The target was Mini-ribonuclease 3 from Bacillota.

Target sequence: MNPAQANVTALAFLGDAVYELYIRSMVYGGLSNGGKADLMHKKAIKYVRAESQARAIKQMMNGFLTEEELGLVKRARNHKTPNRSRSAGAVEYRLATAFEALVGFLHASGDDERVRAIMSKAVEIIKEE

Starting minibinder sequence: HDDDDDDDDDDDFLVKVLAEIVKIFLKELAENEDNPLGREILIEVLIKYLAKFPERMREAKSS

The two are predicted to dock like this:
């Protein structure tokens, strides 16, 4: 499978799952706190919601990403839809999709160190909100 | 992967993505046999992604 030629939507679907698993593992670390699963679900939402992903990727575009990664994020943000909605929700959705596409791309490329670095950086940014 | 055709197989790629999602969740489930709460959460999340798949296929086709 050649991730560089892959559909942005498919990469984002993969990246959504990869990132969700990472966040769940982090939030539920050791699961000694698991007696309050609903609270743990609420904590996970902070990291997986579109607003947080969009903020994280927007910041990472300023010097954290390699040239290849930045190119992918820009393409994913601008993907096939010709409609350029000005609503804040539409911009956040496209940025969140771009973040997920990046995670999916790196996972599919087998670059386990880099995909973890991206997700760890996103957590750092979101935690400081 | 040595496929020179770069435009026709989006449906096949999406199926491969679903297979990869299932694989990573099953691996995590196997690693958490002694953790019933963690297993329940992983199953719930996996079911979420399986339930999303038909919609993702329709979106790819209608785009």
């Amino acid at each position: 499978m050649n991730p560089a030629q892959a559909n942005v939507t498919a990469l984002a679907f993969l990246g959504d799952a990869v990132y969700e698993l990472y966040i769940r593992s982090m939030v539920y670390g050791g699961l000694s706190n698991g007696g309050k699963a609903d609270l743990m679900h609420k904590k996970a939402i902070k990291y997986v919601r579109a607003e947080s992903q969009a903020r994280a990727i927007k910041q990472m575009m300023n010097g954290f990403l390699t040239e290849e990664e930045l190119g992918l994020v820009k393409r994913a943000r601008n993907h096939k839809t010709p409609n350029r909605s000005r609503s804040a929700g539409a911009v956040e959705y496209r940025l969140a999709t771009a973040f997920e596409a990046l995670v999916g791309f790196l996972h599919a490329s087998g670059d386990d160190e880099r995909v973890r670095a991206i997700m760890s950086k996103a957590v750092e940014i979101i935690k400081e909100e | 992967h040595d496929d020179d055709d770069d435009d026709d197989d989006d449906d096949d790629f999406l199926v491969k993505v679903l297979a990869e999602i299932v694989k990573i969740f099953l691996k995590e489930l196997a690693e958490n046999e002694d953790n019933p709460l963690g297993r329940e959460i992983l199953i719930e999340v996996l079911i979420k992604y399986l339930a999303k798949f038909p919609e993702r296929m329709r979106e790819a086709k209608s785009s």

All structures and changes in binding described here came from computational prediction, and none was measured.

## Design 1: L42Q

With L42Q, the design was expected to be a weaker binder than the starting sequence. The leucine, in the binder's second helix, had grazed target L21, whereas glutamine made no lasting contact. Binder V45 gained contact with target R24, and binder R56 a salt bridge to target D16, so the contacts explained the decline poorly. A polar amide may have been ill suited to a hydrophobic neighbour.

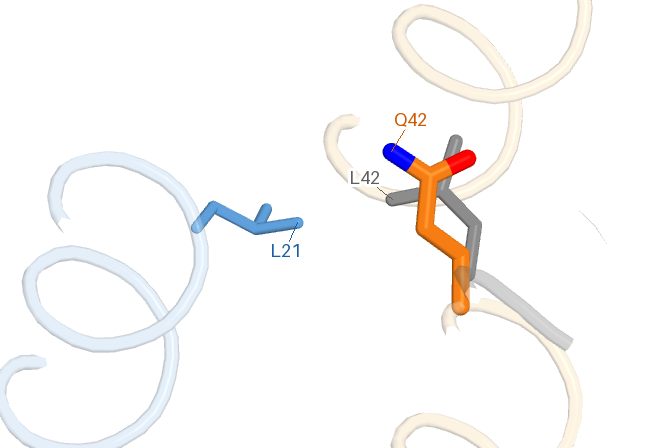
L42Q beside target L21, with the old side chain in gray, the new one in orange and the target in blue. The close-ups each come from a single predicted structure, whose polar contacts are dashed; the description keeps to bonds found in a majority of the models.

## Design 2: V17I

V17I left the predicted binding essentially unchanged. Valine and isoleucine both rested against target L14 from the first helix, and the extra carbon brought no new partner. The starting sequence remained the running best.

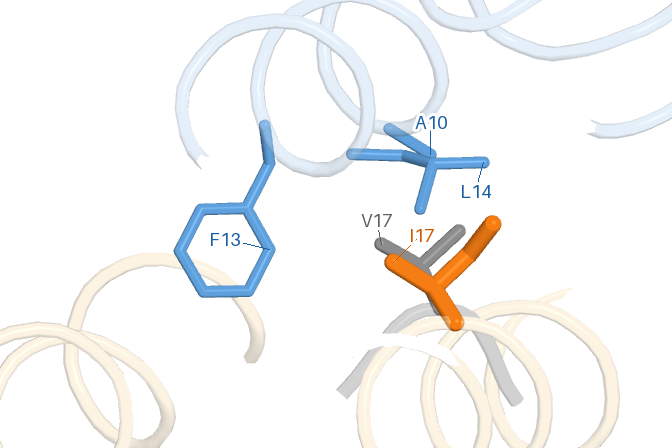
V17I with target A10, F13 and L14.

## Design 3: K52W

The K52W design was expected to be a weaker binder and was set aside. In the second helix, lysine had lain against target F13 and formed a salt bridge with target D16. Tryptophan kept only the F13 contact, although binder Y49 gained a hydrogen bond to the backbone of target A17. Placing a bulky, uncharged ring beside the aspartate may have been the cost.

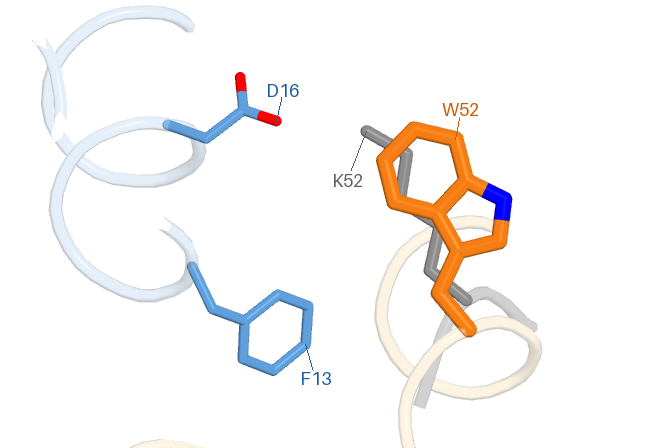
K52W with target F13 and D16.

## Design 4: L14R/F25V/N35D

L14R/F25V/N35D was expected to give a weaker binder and was dropped. In the first helix, L14 had met target A10 and F25 had met target L21, while the binder's loop residue N35 had brushed target L31. The variant could not be placed reliably on the target, so its contacts were unknown. Charging one hydrophobic anchor and shrinking another could have disrupted the interface, but no single substitution could be blamed.

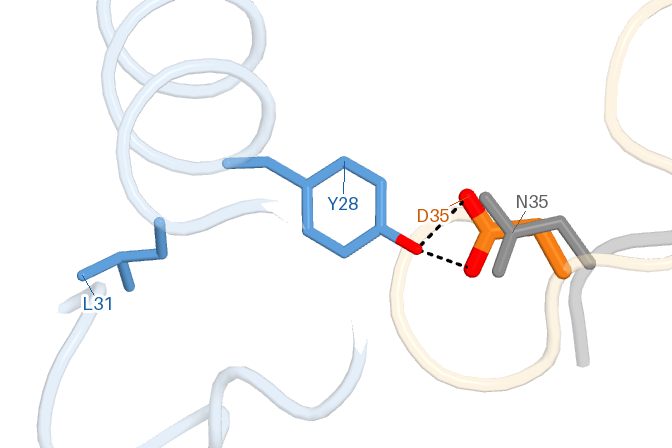
N35D with target Y28 and L31.

## Design 5: Y49F

Predicted binding was about the same after Y49F, which was not kept. The tyrosine in the second helix had contacted target F13, D16, A17 and E20, with hydrogen bonds to D16, its backbone and E20. Phenylalanine lost these bonds but retained the packing, suggesting that the ring mattered more than the hydroxyl.

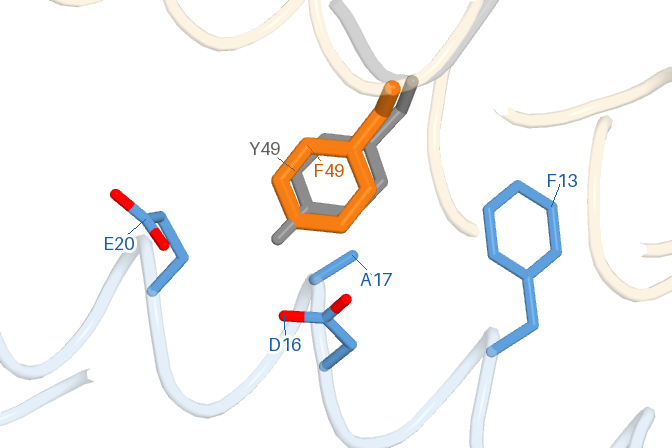
Y49F among target F13, D16, A17 and E20.

## Design 6: F25Y

F25Y produced what was expected to be a stronger binder, and it became the running best. Phenylalanine in the first helix had leaned on target L21. Tyrosine preserved that contact, extended it to target A17 and hydrogen-bonded to the backbone of both residues. The hydroxyl probably helped by finding polar partners without sacrificing the ring's hydrophobic fit.

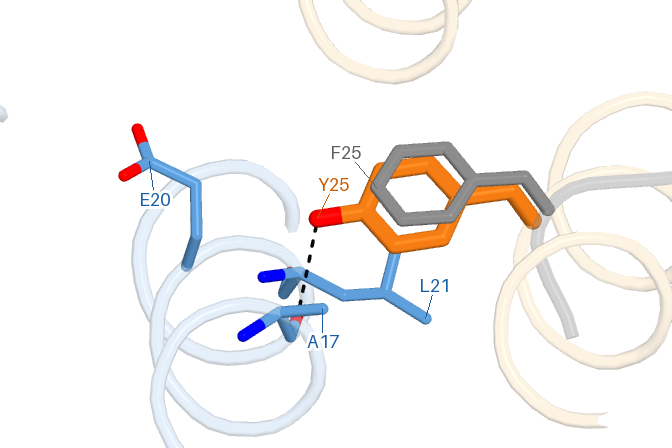
F25Y with target A17, E20 and L21.

## Design 7: L37D

Added to the F25Y design, L37D made no appreciable difference to predicted binding and was not retained. Leucine in the second helix had touched target A37, while aspartate only skimmed target G35. Tolerance of so different a side chain suggested that this contact contributed little.

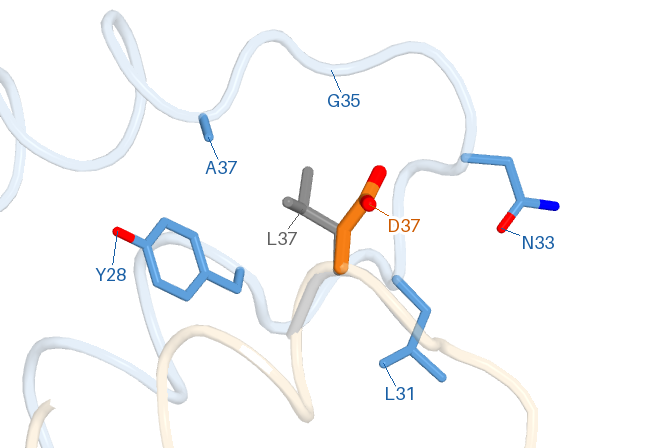
L37D with target Y28, L31, N33, G35 and A37.

## Design 8: F13L/E28A/S63A

F13L/E28A/S63A was expected to bind about as well as the running best, which stayed in place. In the first helix, L13 kept the phenylalanine's contact with target A10 but not with M1 or A6, and A28 still met target L21 but lacked the glutamate's hydrogen bond to target S25. At the binder's C terminus, A63 lost the serine's hydrogen bond to target T9. Together, these interactions appeared dispensable.

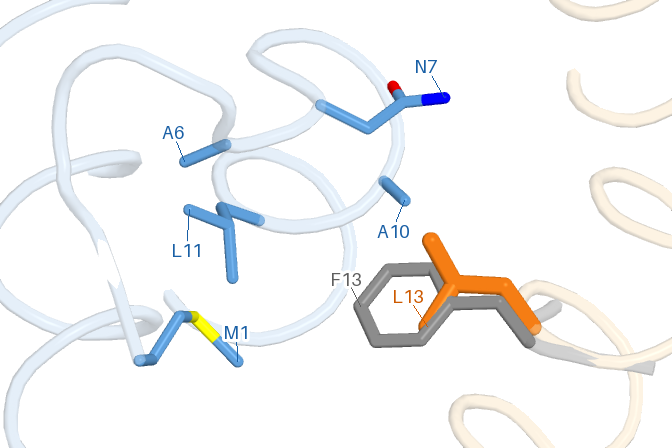
F13L with target M1, A6, N7, A10 and L11.

## Design 9: E20H

A weaker binder was expected from E20H, and the glutamate was retained. From the first helix, it had contacted target L14 and H107 and hydrogen-bonded to the latter. Histidine kept both interactions with H107 but lost L14, and binder I24 lost target V18. The rigid ring may have fitted less well, or a carboxylate may have been a better partner for the target's histidine.

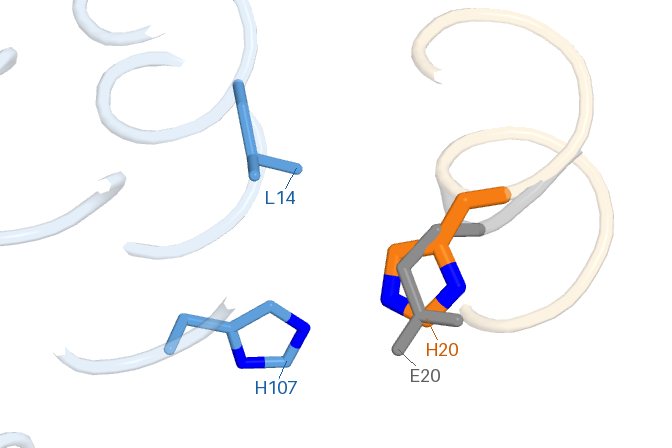
E20H with target L14 and H107.

## Design 10: G38L

The G38L design was expected to be a stronger binder and replaced the running best. Glycine in the second helix had offered only a backbone hydrogen bond to target Y28, whereas leucine nestled against target R24, S25 and Y28. Binder N35 also gained a hydrogen bond to the Y28 backbone and binder L42 settled against target L21, although binder F13 lost target A6. Leucine probably filled vacant space, and its greater helix propensity may also have helped.

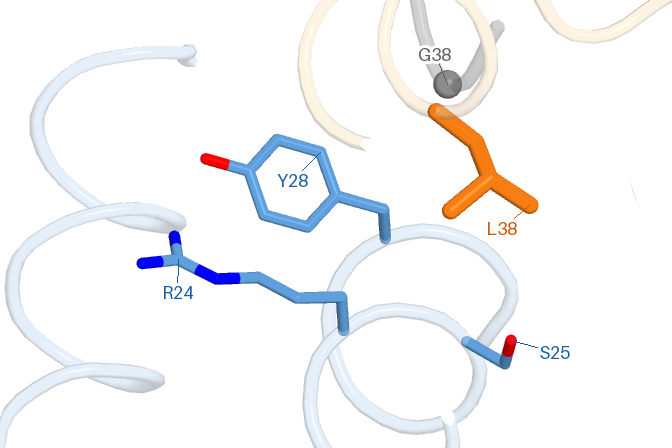
G38L with target R24, S25 and Y28.

## Design 11: F13L/V17I/F53G

On the F25Y/G38L background, F13L/V17I/F53G had little net effect on predicted binding and was not adopted. Binder L13 kept target A10 but lost M1 and L11, while I17 added target A10 to the valine's contacts with target F13 and L14. In the second helix, G53 barely reached target F13, which the phenylalanine had lain against.

Elsewhere, binder L18 gained target F13 and binder L42 gained target R24, while binder L14 lost target A10 and binder K52 lost its salt bridge to target D16. Gains and losses may have cancelled.

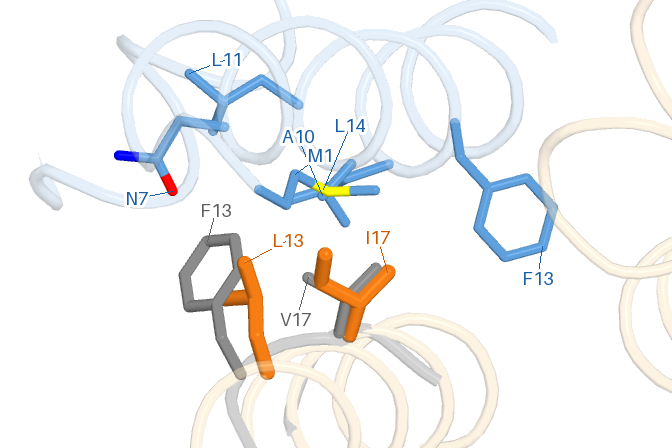
V17I and F13L with target M1, N7, A10, L11, F13 and L14.

## Design 12: D6E

D6E did not noticeably alter predicted binding, and the running best stood. The substitution preserved the charge in the acidic early part of the first helix, where neither side chain engaged the target consistently.

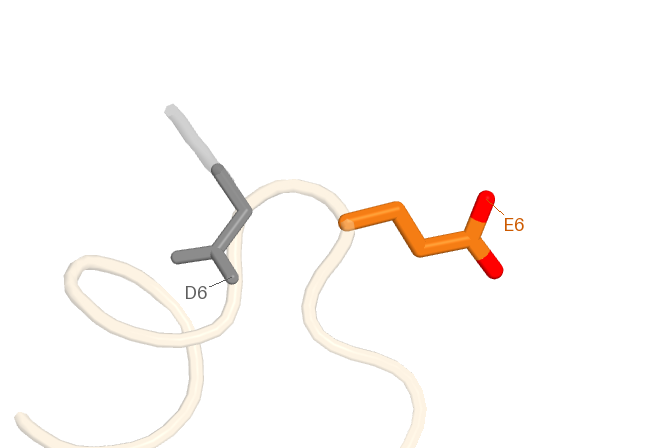
D6E, with the old binder overlaid on the new pose and no target residue near enough to draw.

## Design 13: E28F/R56K/E59F

E28F/R56K/E59F was expected to be a weaker binder and was discarded. Binder F28 stayed against target L21 but lost the hydrogen bond to target S25. In the second helix, K56 met target F13 as arginine had, and F59 lost the glutamate's faint contact with target T9. Since design 8 had tolerated losing the S25 bond, the contacts offered little explanation. The added rings found no new partners and may have been unfavourably exposed.

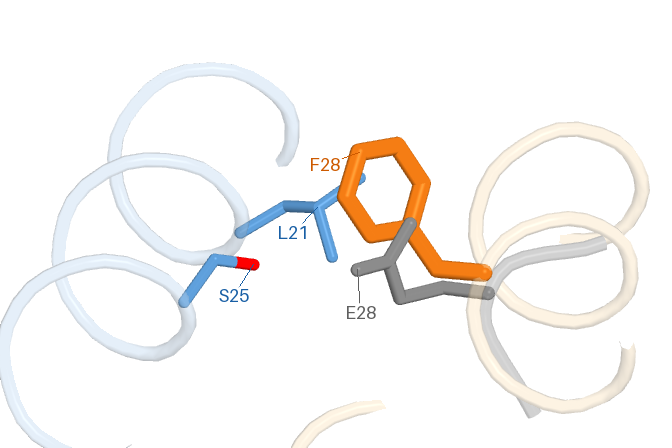
E28F with target L21 and S25.

## Design 14: F13Y/L42W/E59Q

For F13Y/L42W/E59Q, the expectation was a weaker binder, so the running best was unchanged. Binder Y13 kept target M1 and A10 and exchanged L11 for A6, while Q59, like the glutamate, grazed target T9. Binder W42 spread from target L21 to R24 and S25, and V45 also reached R24.

However, binder E28 and L38 lost their respective hydrogen bond and contact with target S25, and binder N35 lost its bond to the target Y28 backbone. Tryptophan may have crowded its neighbours, though its effect was not isolated.

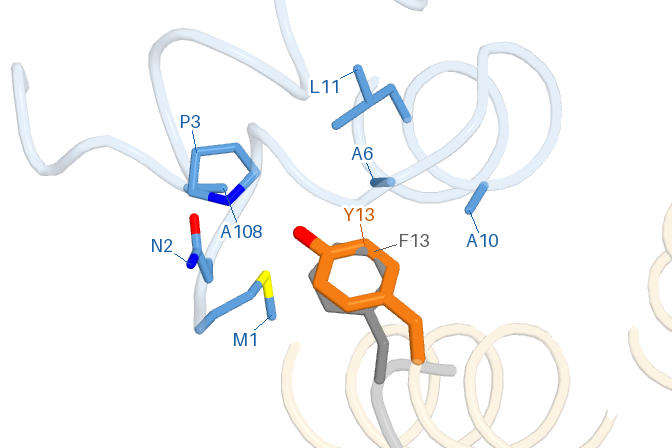
F13Y with target M1, N2, P3, A6, A10, L11 and A108.

## Design 15: V17I/I41T/S62A

The V17I/I41T/S62A design was expected to be a stronger binder and became the running best. Binder I17 added target A10 to its contacts with target F13 and L14. In the second helix, T41 kept the isoleucine's contacts with target R24 and Y28 and added a hydrogen bond to R24, while position 62 remained unengaged. Binder L37 gained target A37 and binder V45 gained R24, but binder E20 lost target L14.

Because V17I alone had been neutral on the starting sequence, the threonine hydroxyl was a plausible contributor, but no variant tested it separately.

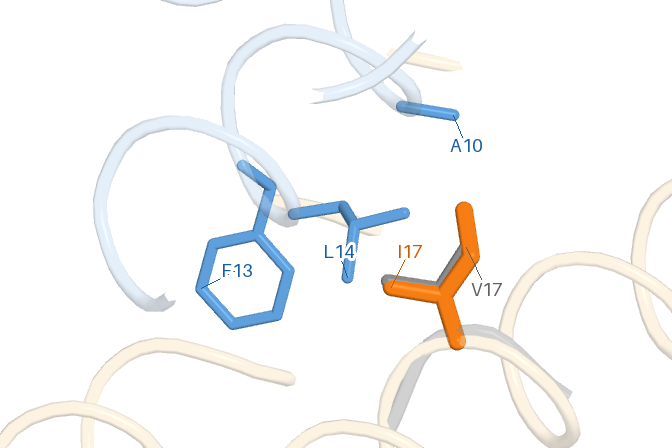
V17I with target A10, F13 and L14.

## Design 16: E28A

With E28A, predicted binding stayed level with the new running best, and the substitution was not kept. Alanine maintained contact with target L21 without the hydrogen bond to target S25. Binder E20 regained target L14, and binder L37 lost target A37. As in design 8, the S25 bond seemed to matter little.

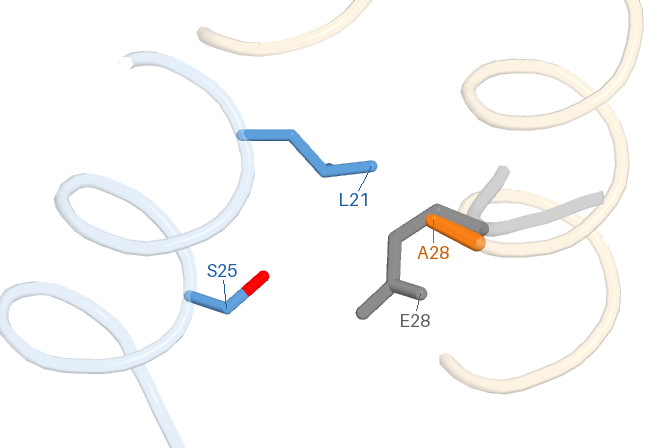
E28A with target L21 and S25.

## Design 17: D6E

D6E was again predicted to be neutral on this later background and was not carried forward. Neither acidic side chain formed a persistent contact with the target.

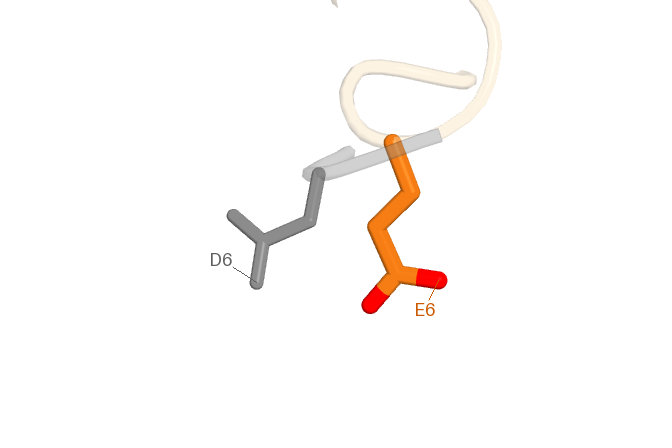
D6E, with no target residue close enough to be shown.

## Design 18: D2M

No real change in binding was expected from D2M, which was not adopted. Neither aspartate nor methionine in the binder's N-terminal loop held on to the target. Binder L37 lost target A37, apparently at little cost.

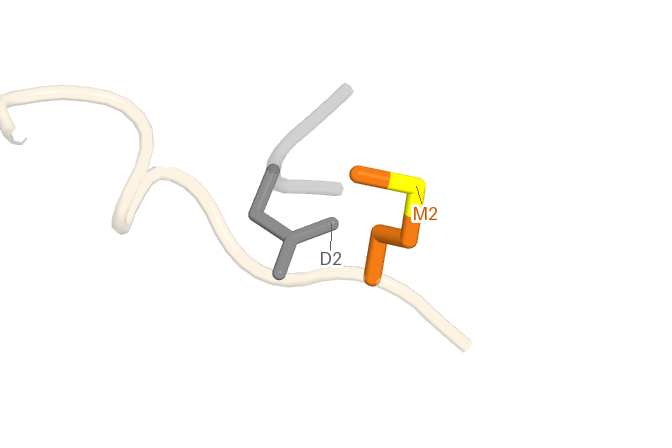
D2M, with the old binder superimposed on the new pose and no target residue within drawing range.

## What the predictions favoured

The best design overall was design 15, carrying V17I/F25Y/G38L/I41T/S62A. It was expected to be a far stronger binder than the starting sequence, and its interface was modelled with confidence.

Final sequence: HDDDDDDDDDDDFLVKILAEIVKIYLKELAENEDNPLLRETLIEVLIKYLAKFPERMREAKAS

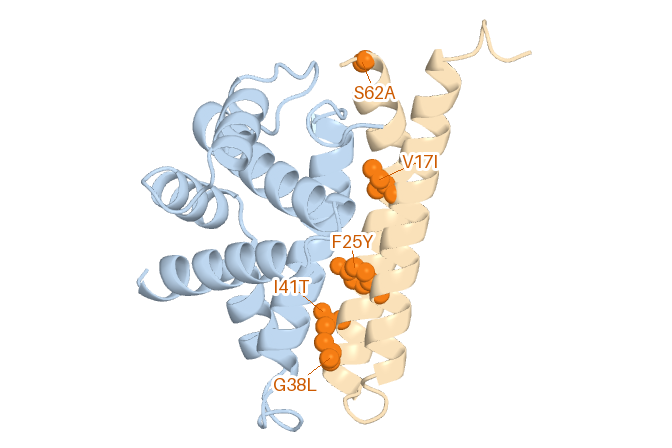
The final complex, with the target in pale blue, the binder in pale orange and side chains that differ from the start as orange spheres.

The predictions favoured hydrophobic coverage of target A10, F13, L14, A17, V18 and L21, supplied largely by binder L14, I17, I21, I24 and Y25, although I21 and I24 were never varied. The clearest gains came from tyrosine at binder position 25, bonding to the target backbone, and leucine at 38, against target R24, S25 and Y28. Threonine at 41 appeared to suit target R24, with less certain credit.

On the binder, the predictions also favoured glutamate at 20 beside target H107, lysine at 52 beside target D16 and leucine at 42 beside target L21. Either tyrosine or phenylalanine served at 49, while the substitutions tried at 2, 6 and 37, and alanine at 28, made little difference.

Binder H20, Q42 and W52 were each disfavoured. Combinations that charged and shrank the hydrophobic anchors at 14 and 25, or added large rings at 28 and 59 or at 42, were also predicted to weaken binding, though their individual effects remained unresolved.